Side-chain changes in a minibinder against an aphid methyltransferase

The target is the small RNA 2'-O-methyltransferase from Aphididae.

Target sequence: MQRYMAVQEILEHPIWNGSIKKVVDFGCAELGMFKCIKPVPGLNNIMLVDIDFSLLDLNQTKVLPTNYDHLSMSERKEPLTVDIYNGSIADLDDRMLGVDAVICVELIEHLHSDVLNAVPHTVFEFIRPALALFTTPNVEFNILFPNFHTEFRHDDHKFEWTRKQLKDWARKITSCYPDYAVQFDGIGAAPYGGEKLGCCSQMAIFYRKDMKTSPAKPIVNYLCNYFKLNS

Starting binder sequence: MLEELEKSLKEIEEEIKALKKAKKENKPVKAKHLRIIWPPGSSHVLFAPGEESDKPLNKESIDRRLKLLNAVKKLVEKSIEKEKKK

The predicted pose of the binder on its target:
């Protein structure tokens, strides 16, 4: 949830002035991102893409508007089209042409190396969005979890990166696609005493250099949900 | 708006009919991508048929798709009724 709200805040940044209309969520899974971004005004197309057909099949009813969604619909000037596709971020799919923002939340750590290596070309040469957002775990944060015994947080992660590793990956991309700049942020603050380890998740924010200012603004860093007290 | 709602209903009914036939005849049917439209300034929903994918549907997926389509059908039918009373 914290990661989805961070994406929503960036999409709602006034700098866009309505220029972000078409968005793709690669690795949409149970459609958690859709829940957070469907009320963003100015969007006219949300594309939800996942390789896991079964997840899409089980969750597809979530694209139907609820009674609460009708409030945001009254503010729209254009129809919102919601599309669900079974596909990979490695696919050069013509349906992605014209996308303004690419969202990859907690996706890249699941990708085999051949798919991961295809990501820069798909996103920055084929799609060429105004905005591309990537989040992934910060492995440096893992020592804050009590009784952490595994190499990674989840069995299905192929890697988890340090903050330096994400920055190195992102800066290699901007060196290959020099019309893009990148900025970094964190999501999910550490409990007191752990601040040096960064946040629970890390974000790379890619945007076109011809923008006068970065679309990123400081994300309010609430305590990582794992450490939230129930009293 | 009524014309768009009636087109949606026709598309839903055609897909329901095709899925029921495939299930009855135990024949493969390919999954279709889903497209839902939220029109501005209304409580309505519109349906447009998606493109076929390469993935065949199993029986459970056909049943889930039919459940989805019947839910959308009810919403569209209610919306058509409202529009006819304006």
């Amino acid at each position: 949830m914290q990661r989805y709200m961070a994406v929503q805040e960036i999409l709602e940044h006034p700098i866009w002035n309505g220029s972000i209309k078409k968005v793709v969520d690669f690795g949409c899974a149970e459609l958690g991102m859709f829940k957070c971004i469907k009320p963003v005004p100015g969007l006219n197309n949300i594309m939800l893409v996942d390789i896991d057909f079964s997840l899409l099949d089980l969750n597809q009813t979530k694209v139907l508007p609820t009674n609460y969604d009708h409030l945001s619909m009254s503010e729209r000037k254009e129809p919102l089209t919601v599309d669900i596709y079974n596909g990979s971020i490695a696919d050069l799919d013509d349906r992605m042409l014209g996308v303004d923002a690419v969202i990859c939340v907690e996706l890249i750590e699941h990708l085999h190396s051949d798919v991961l290596n295809a990501v820069p070309h798909t996103v920055f040469e084929f799609i060429r969005p105004a905005l591309a957002l990537f989040t992934t775990p910060n492995v440096e944060f893992n020592i804050l979890f009590p009784n952490f015994h595994t190499e990674f947080r989840h069995d299905d992660h192929k890697f988890e990166w340090t903050r330096k590793q994400l920055k190195d990956w992102a800066r290699k991309i901007t060196s290959c696609y020099p019309d893009y700049a990148v900025q970094f942020d964190g999501i999910g603050a550490a409990p007191y005493g752990g601040e040096k380890l960064g946040c629970c998740s890390q974000m790379a924010i890619f945007y076109r250099k011809d923008m006068k200012t970065s679309p990123a603004k400081p994300i309010v860093n609430y305590l990582c949900n794992y450490f939230k007290l129930n009293s | 708006m009524l014309e768009e709602l009636e087109k949606s209903l026709k598309e839903i009914e055609e897909e329901i009919k095709a899925l029921k036939k495939a299930k009855k005849e135990n024949k493969p049917v390919k999954a279709k991508h889903l497209r839902i439209i939220w029109p501005p300034g209304s409580s309505h929903v519109l349906f447009a048929p998606g493109e076929e994918s390469d993935k065949p549907l199993n029986k459970e997926s056909i049943d889930r798709r039919l459940k989805l389509l019947n839910a959308v059908k009810k919403l569209v039918e209610k919306s058509i009724e409202k529009e006819k009373k304006k």

All structures and binding outcomes described here are computed predictions, not measurements.

The first candidate carries H33P, in a binder loop where histidine rests against target Y85 and hydrogen-bonds to target R95. The prediction is that it reduces binding. Proline keeps the Y85 contact but loses the hydrogen bond, and binder K55 leaves target N86. These losses may account for the result, and the starting design is retained.

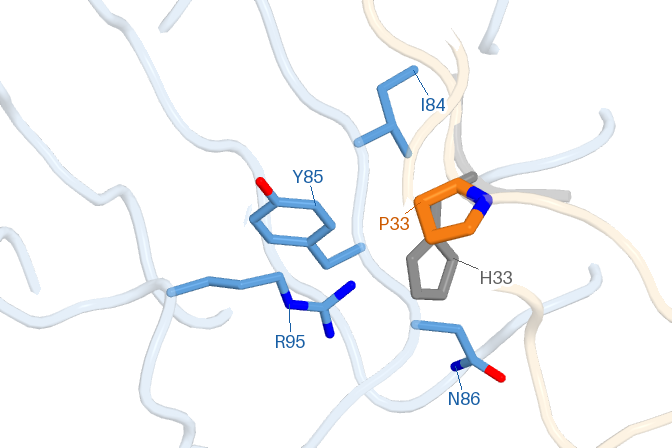
Binder change H33P near target I84, Y85, N86 and R95, with the old side chain in gray, the new one in orange and target residues in blue. These views use one predicted model apiece and draw its polar contacts as dashes; a bond that most other predictions lack is treated as absent in the text.

R64L replaces an arginine in the binder's second helix that lies against target D57 and L58 and forms a salt bridge with D57. For binding to the target, the change is predicted to be harmful. Leucine touches target F53, L56 and D57 but cannot pair with the aspartate's charge, a likely cost. The salt bridge from binder R35 to target D83 also disappears, and the change is dropped.

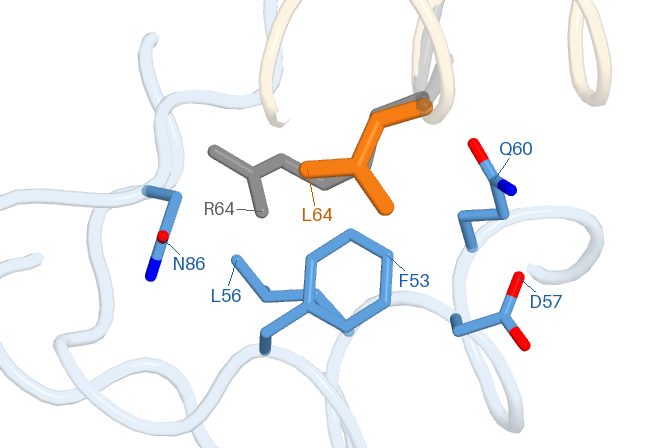
R64L near target F53, L56, D57 and Q60, with the old binder superimposed on the new pose.

In the same helix, S61E replaces a serine that hydrogen-bonds to target D57. It appears detrimental to predicted binding. Glutamate contacts target F53 but loses that bond, and its charge probably sits poorly near the aspartate. Farther away, binder G41 loses its backbone bond to target M73. Serine stays.

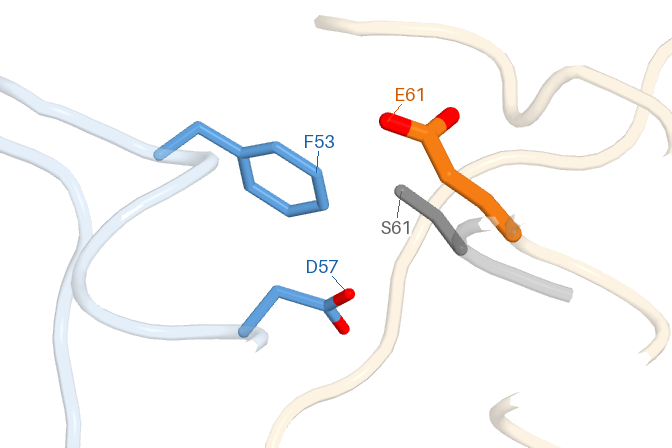
S61E beside target F53 and D57.

The next candidate, S43D, alters a loop serine that touches target H70. The predicted effect is enhanced binding, making this the best design so far. Aspartate keeps the contact and adds a backbone hydrogen bond to H70, while binder R35 settles against target D83. A better-seated loop is one possible explanation.

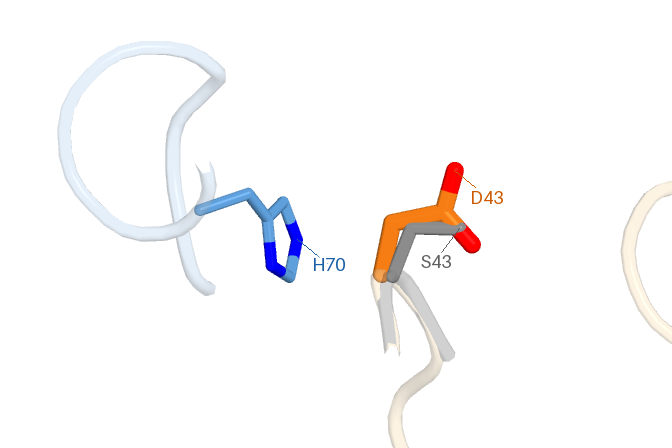
S43D beside target H70.

With binder D43 in place, L57Y changes a loop leucine that lies against target F53. For binding, it is predicted to be very harmful, and it is discarded. Tyrosine finds no lasting target contact, and the hydrogen bonds from binder S61 to target D57 and from binder D43 to target H70 are lost. The bulky, rigid ring may not fit where leucine does.

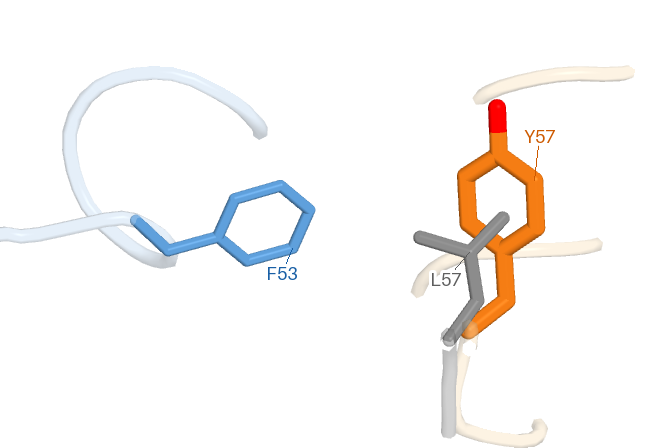
L57Y with target F53.

L34I alters a loop residue that meets target I84 through both packing and a backbone-to-backbone hydrogen bond. In the model it appears beneficial to binding, and it joins S43D in the best design so far. Isoleucine preserves both interactions and also reaches target Q60, which gains hydrogen bonds with binder R64 and R65, although binder D43 loses its bond to target H70. Branching closer to the backbone may help the loop and helix gather around Q60.

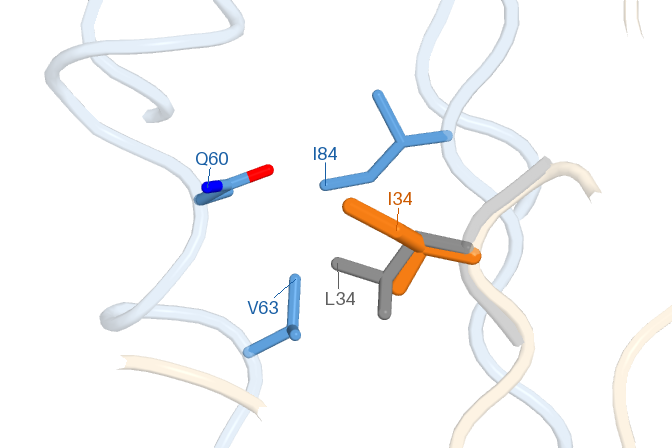
L34I among target Q60, V63 and I84.

L68F/A71M changes two residues of the second helix: the leucine contacts target Q60, T61 and L64, while the alanine only grazes target L64. The computed result is stronger binding, and both changes are carried forward. Phenylalanine keeps the leucine's partners and adds target V63, and methionine lies across target T61 and L64. Binder I37 also gains contact with target T81. The larger side chains probably bury more of this mostly nonpolar patch, though neither can be credited alone.

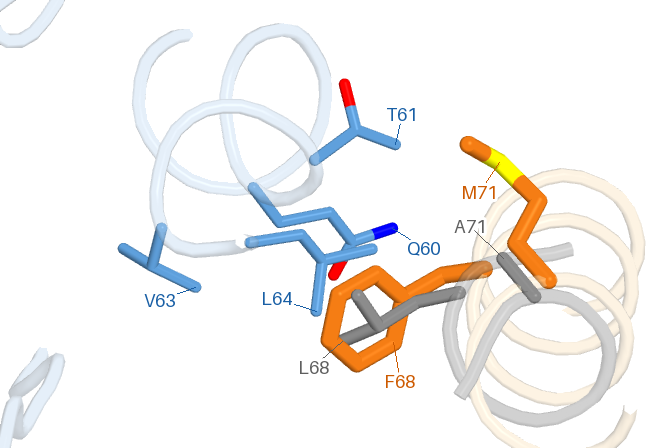
L68F/A71M against target Q60, T61, V63 and L64.

H33P is then tried on this updated design, where the histidine touches target Y85 and hydrogen-bonds to target D83. For predicted binding, the change is inconsequential, and it is not adopted. Proline again keeps only the Y85 contact, but binder K55 now gains a hydrogen bond to target N86, which may compensate. The cost of a change can thus depend on the design that receives it.

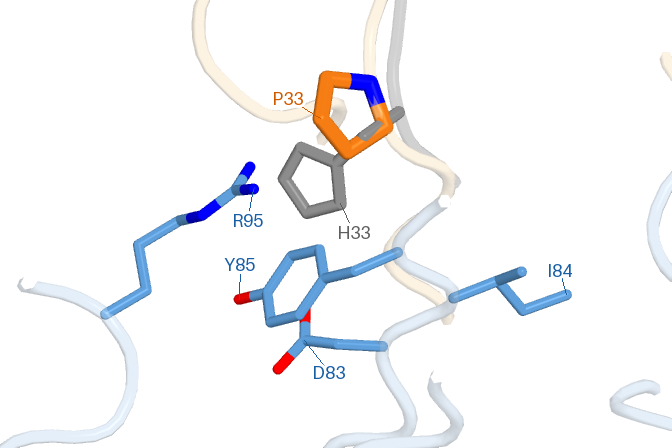
H33P near target D83, I84, Y85 and R95.

E4Q/L75Q alters a first-helix glutamate with no persistent target contact and a second-helix leucine that just brushes target L64. The pair appears neutral for modelled binding and is set aside. Neither glutamine changes the contacts, which suggests that both positions lie outside the working interface.

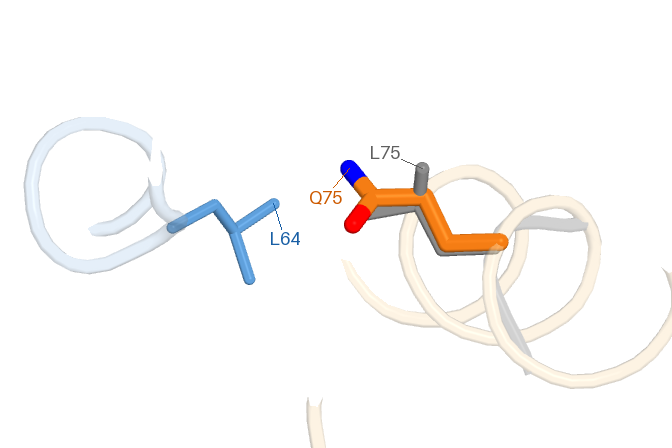
L75Q near target L64.

In H33K/R35Q, both original residues engage target D83, the loop histidine by a hydrogen bond and the strand arginine by a salt bridge. They also touch target Y85 and T81, respectively. The prediction is weaker binding, so neither change is kept. Glutamine retains the packing but replaces the salt bridge with a hydrogen bond, and lysine sits against the similarly charged target R95. Either could be responsible, and a salt bridge gained between binder E51 and target R95 apparently does not compensate.

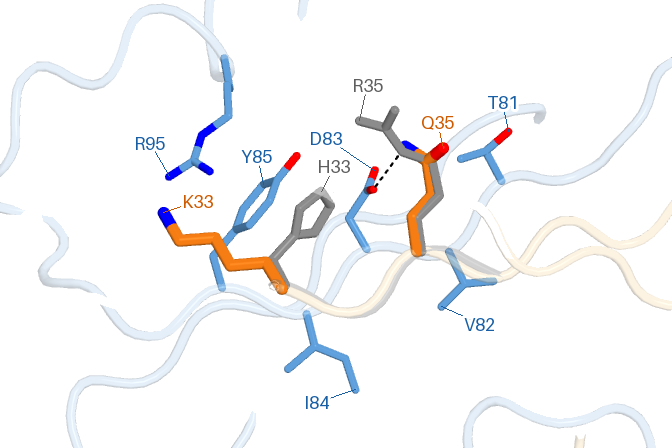
H33K/R35Q near target T81, D83, Y85 and R95.

S61Y replaces the helix serine, which now touches target F53 as well as bonding to target D57. For binding to the target, it is computed to be harmful, and serine is again retained. Tyrosine keeps the F53 contact alone. Since glutamate also loses the D57 bond, this position seems to suit a short hydrogen-bond donor.

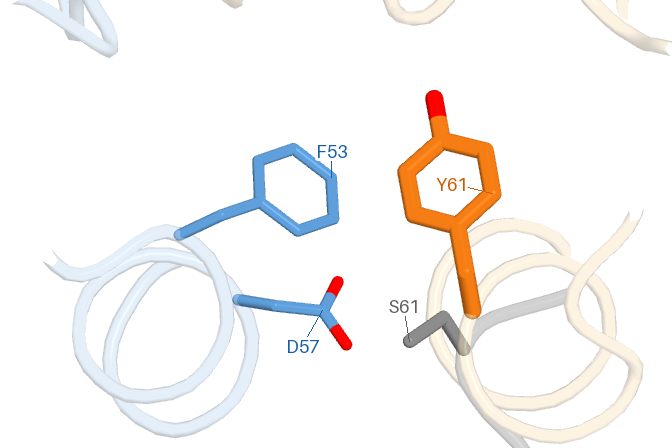
S61Y beside target F53 and D57.

F68E replaces the helix phenylalanine that covers target Q60, T61, V63 and L64. It appears strongly detrimental to predicted binding and is rejected. Glutamate touches only T61, and binder I34 loses both its packing and its backbone bond with target I84. Placing a charge against nonpolar surface is probably costly enough to disturb the neighboring interface.

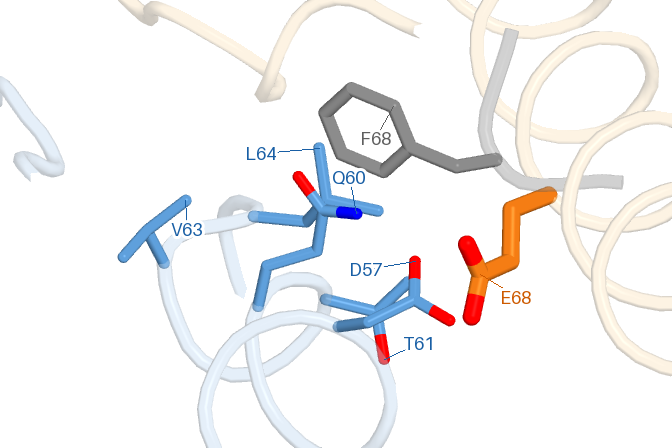
F68E with target D57, Q60, T61, V63 and L64.

P40W/F68T changes that phenylalanine together with a loop proline lying along target R76, K77, E78 and P79. Binding is predicted to fall sharply, and the pair is dropped. Tryptophan hydrogen-bonds to the R76 backbone but gives up P79, and binder G41 loses its bond to target M73. Threonine bonds to target Q60 but leaves target V63 and L64. The new polar contacts seem a poor exchange for the lost ones, although the two changes cannot be separated.

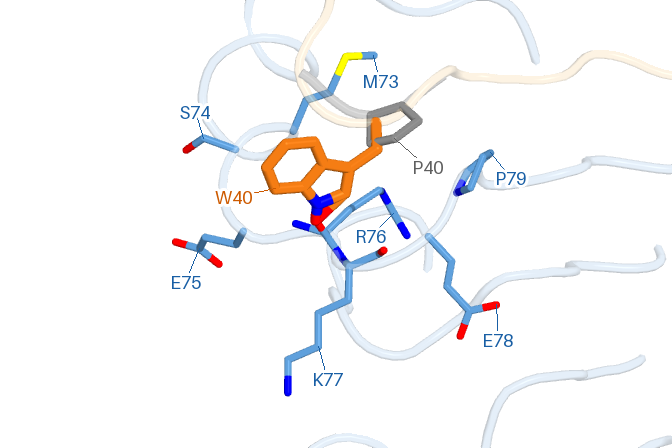
P40W beside target residues M73 to P79.

L57M/L75I replaces the loop leucine on target F53 and the helix leucine at the fringe of target L64. For binding, the pair is predicted to make little difference and is not retained. Isoleucine remains marginal, while methionine leaves F53, which binder A31 now touches. Both L57Y and this candidate lose the contact from position 57 to F53 and the bond from binder S61 to target D57, so those losses alone do not explain tyrosine's large penalty.

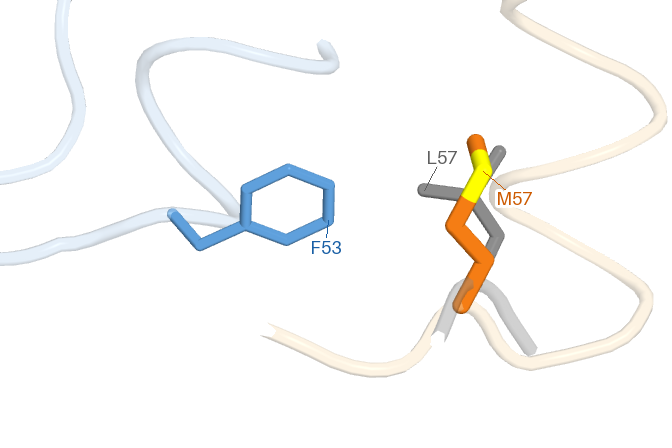
L57M with target F53.

D43K reverses the charge of the loop residue that, in the best design so far, touches target H70 and again makes a backbone hydrogen bond to it. The change appears inconsequential for computed binding, and aspartate stays. Lysine keeps the contact without the bond, so neither that bond nor negative charge fully explains the earlier gain from S43D.

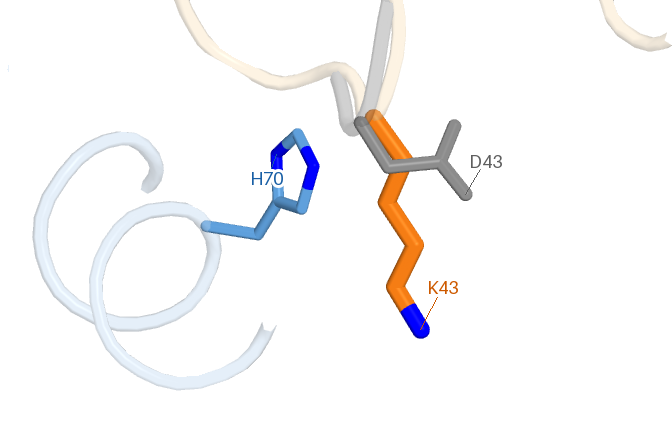
D43K beside target H70.

The best design overall carries L34I/S43D/L68F/A71M and is predicted to bind far better than the starting design, with a confidently modelled interface.

Final binder sequence: MLEELEKSLKEIEEEIKALKKAKKENKPVKAKHIRIIWPPGSDHVLFAPGEESDKPLNKESIDRRLKFLNMVKKLVEKSIEKEKKK

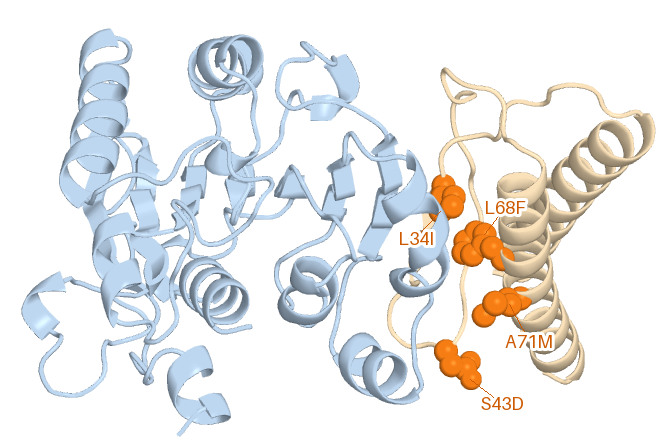
The final complex, with the target in pale blue, the binder in pale orange and side chains that differ from the start as orange spheres.

The predictions favor a binder whose residues 34, 36 and 38 pair backbone to backbone with target I84, V82 and L80. Binder W38 also nestles among target F34, K38, P65, M73 and their neighbors, although neither it nor binder I36 is varied here. Isoleucine is preferred to leucine at binder position 34, and large nonpolar side chains at 68 and 71, phenylalanine and methionine together, suit the target surface from Q60 to L64.

Around this core, the predictions favor binder R64 and a small S61 facing target D57, and binder H33 with R35 facing target D83. Binder position 43 accepts either charge, and positions 4 and 75 seem tolerant. The predictions argue against glutamate at 68, tyrosine at 57, long or bulky side chains at 61, and changes that give up the salt bridges to the target aspartates or trade nonpolar packing for isolated hydrogen bonds.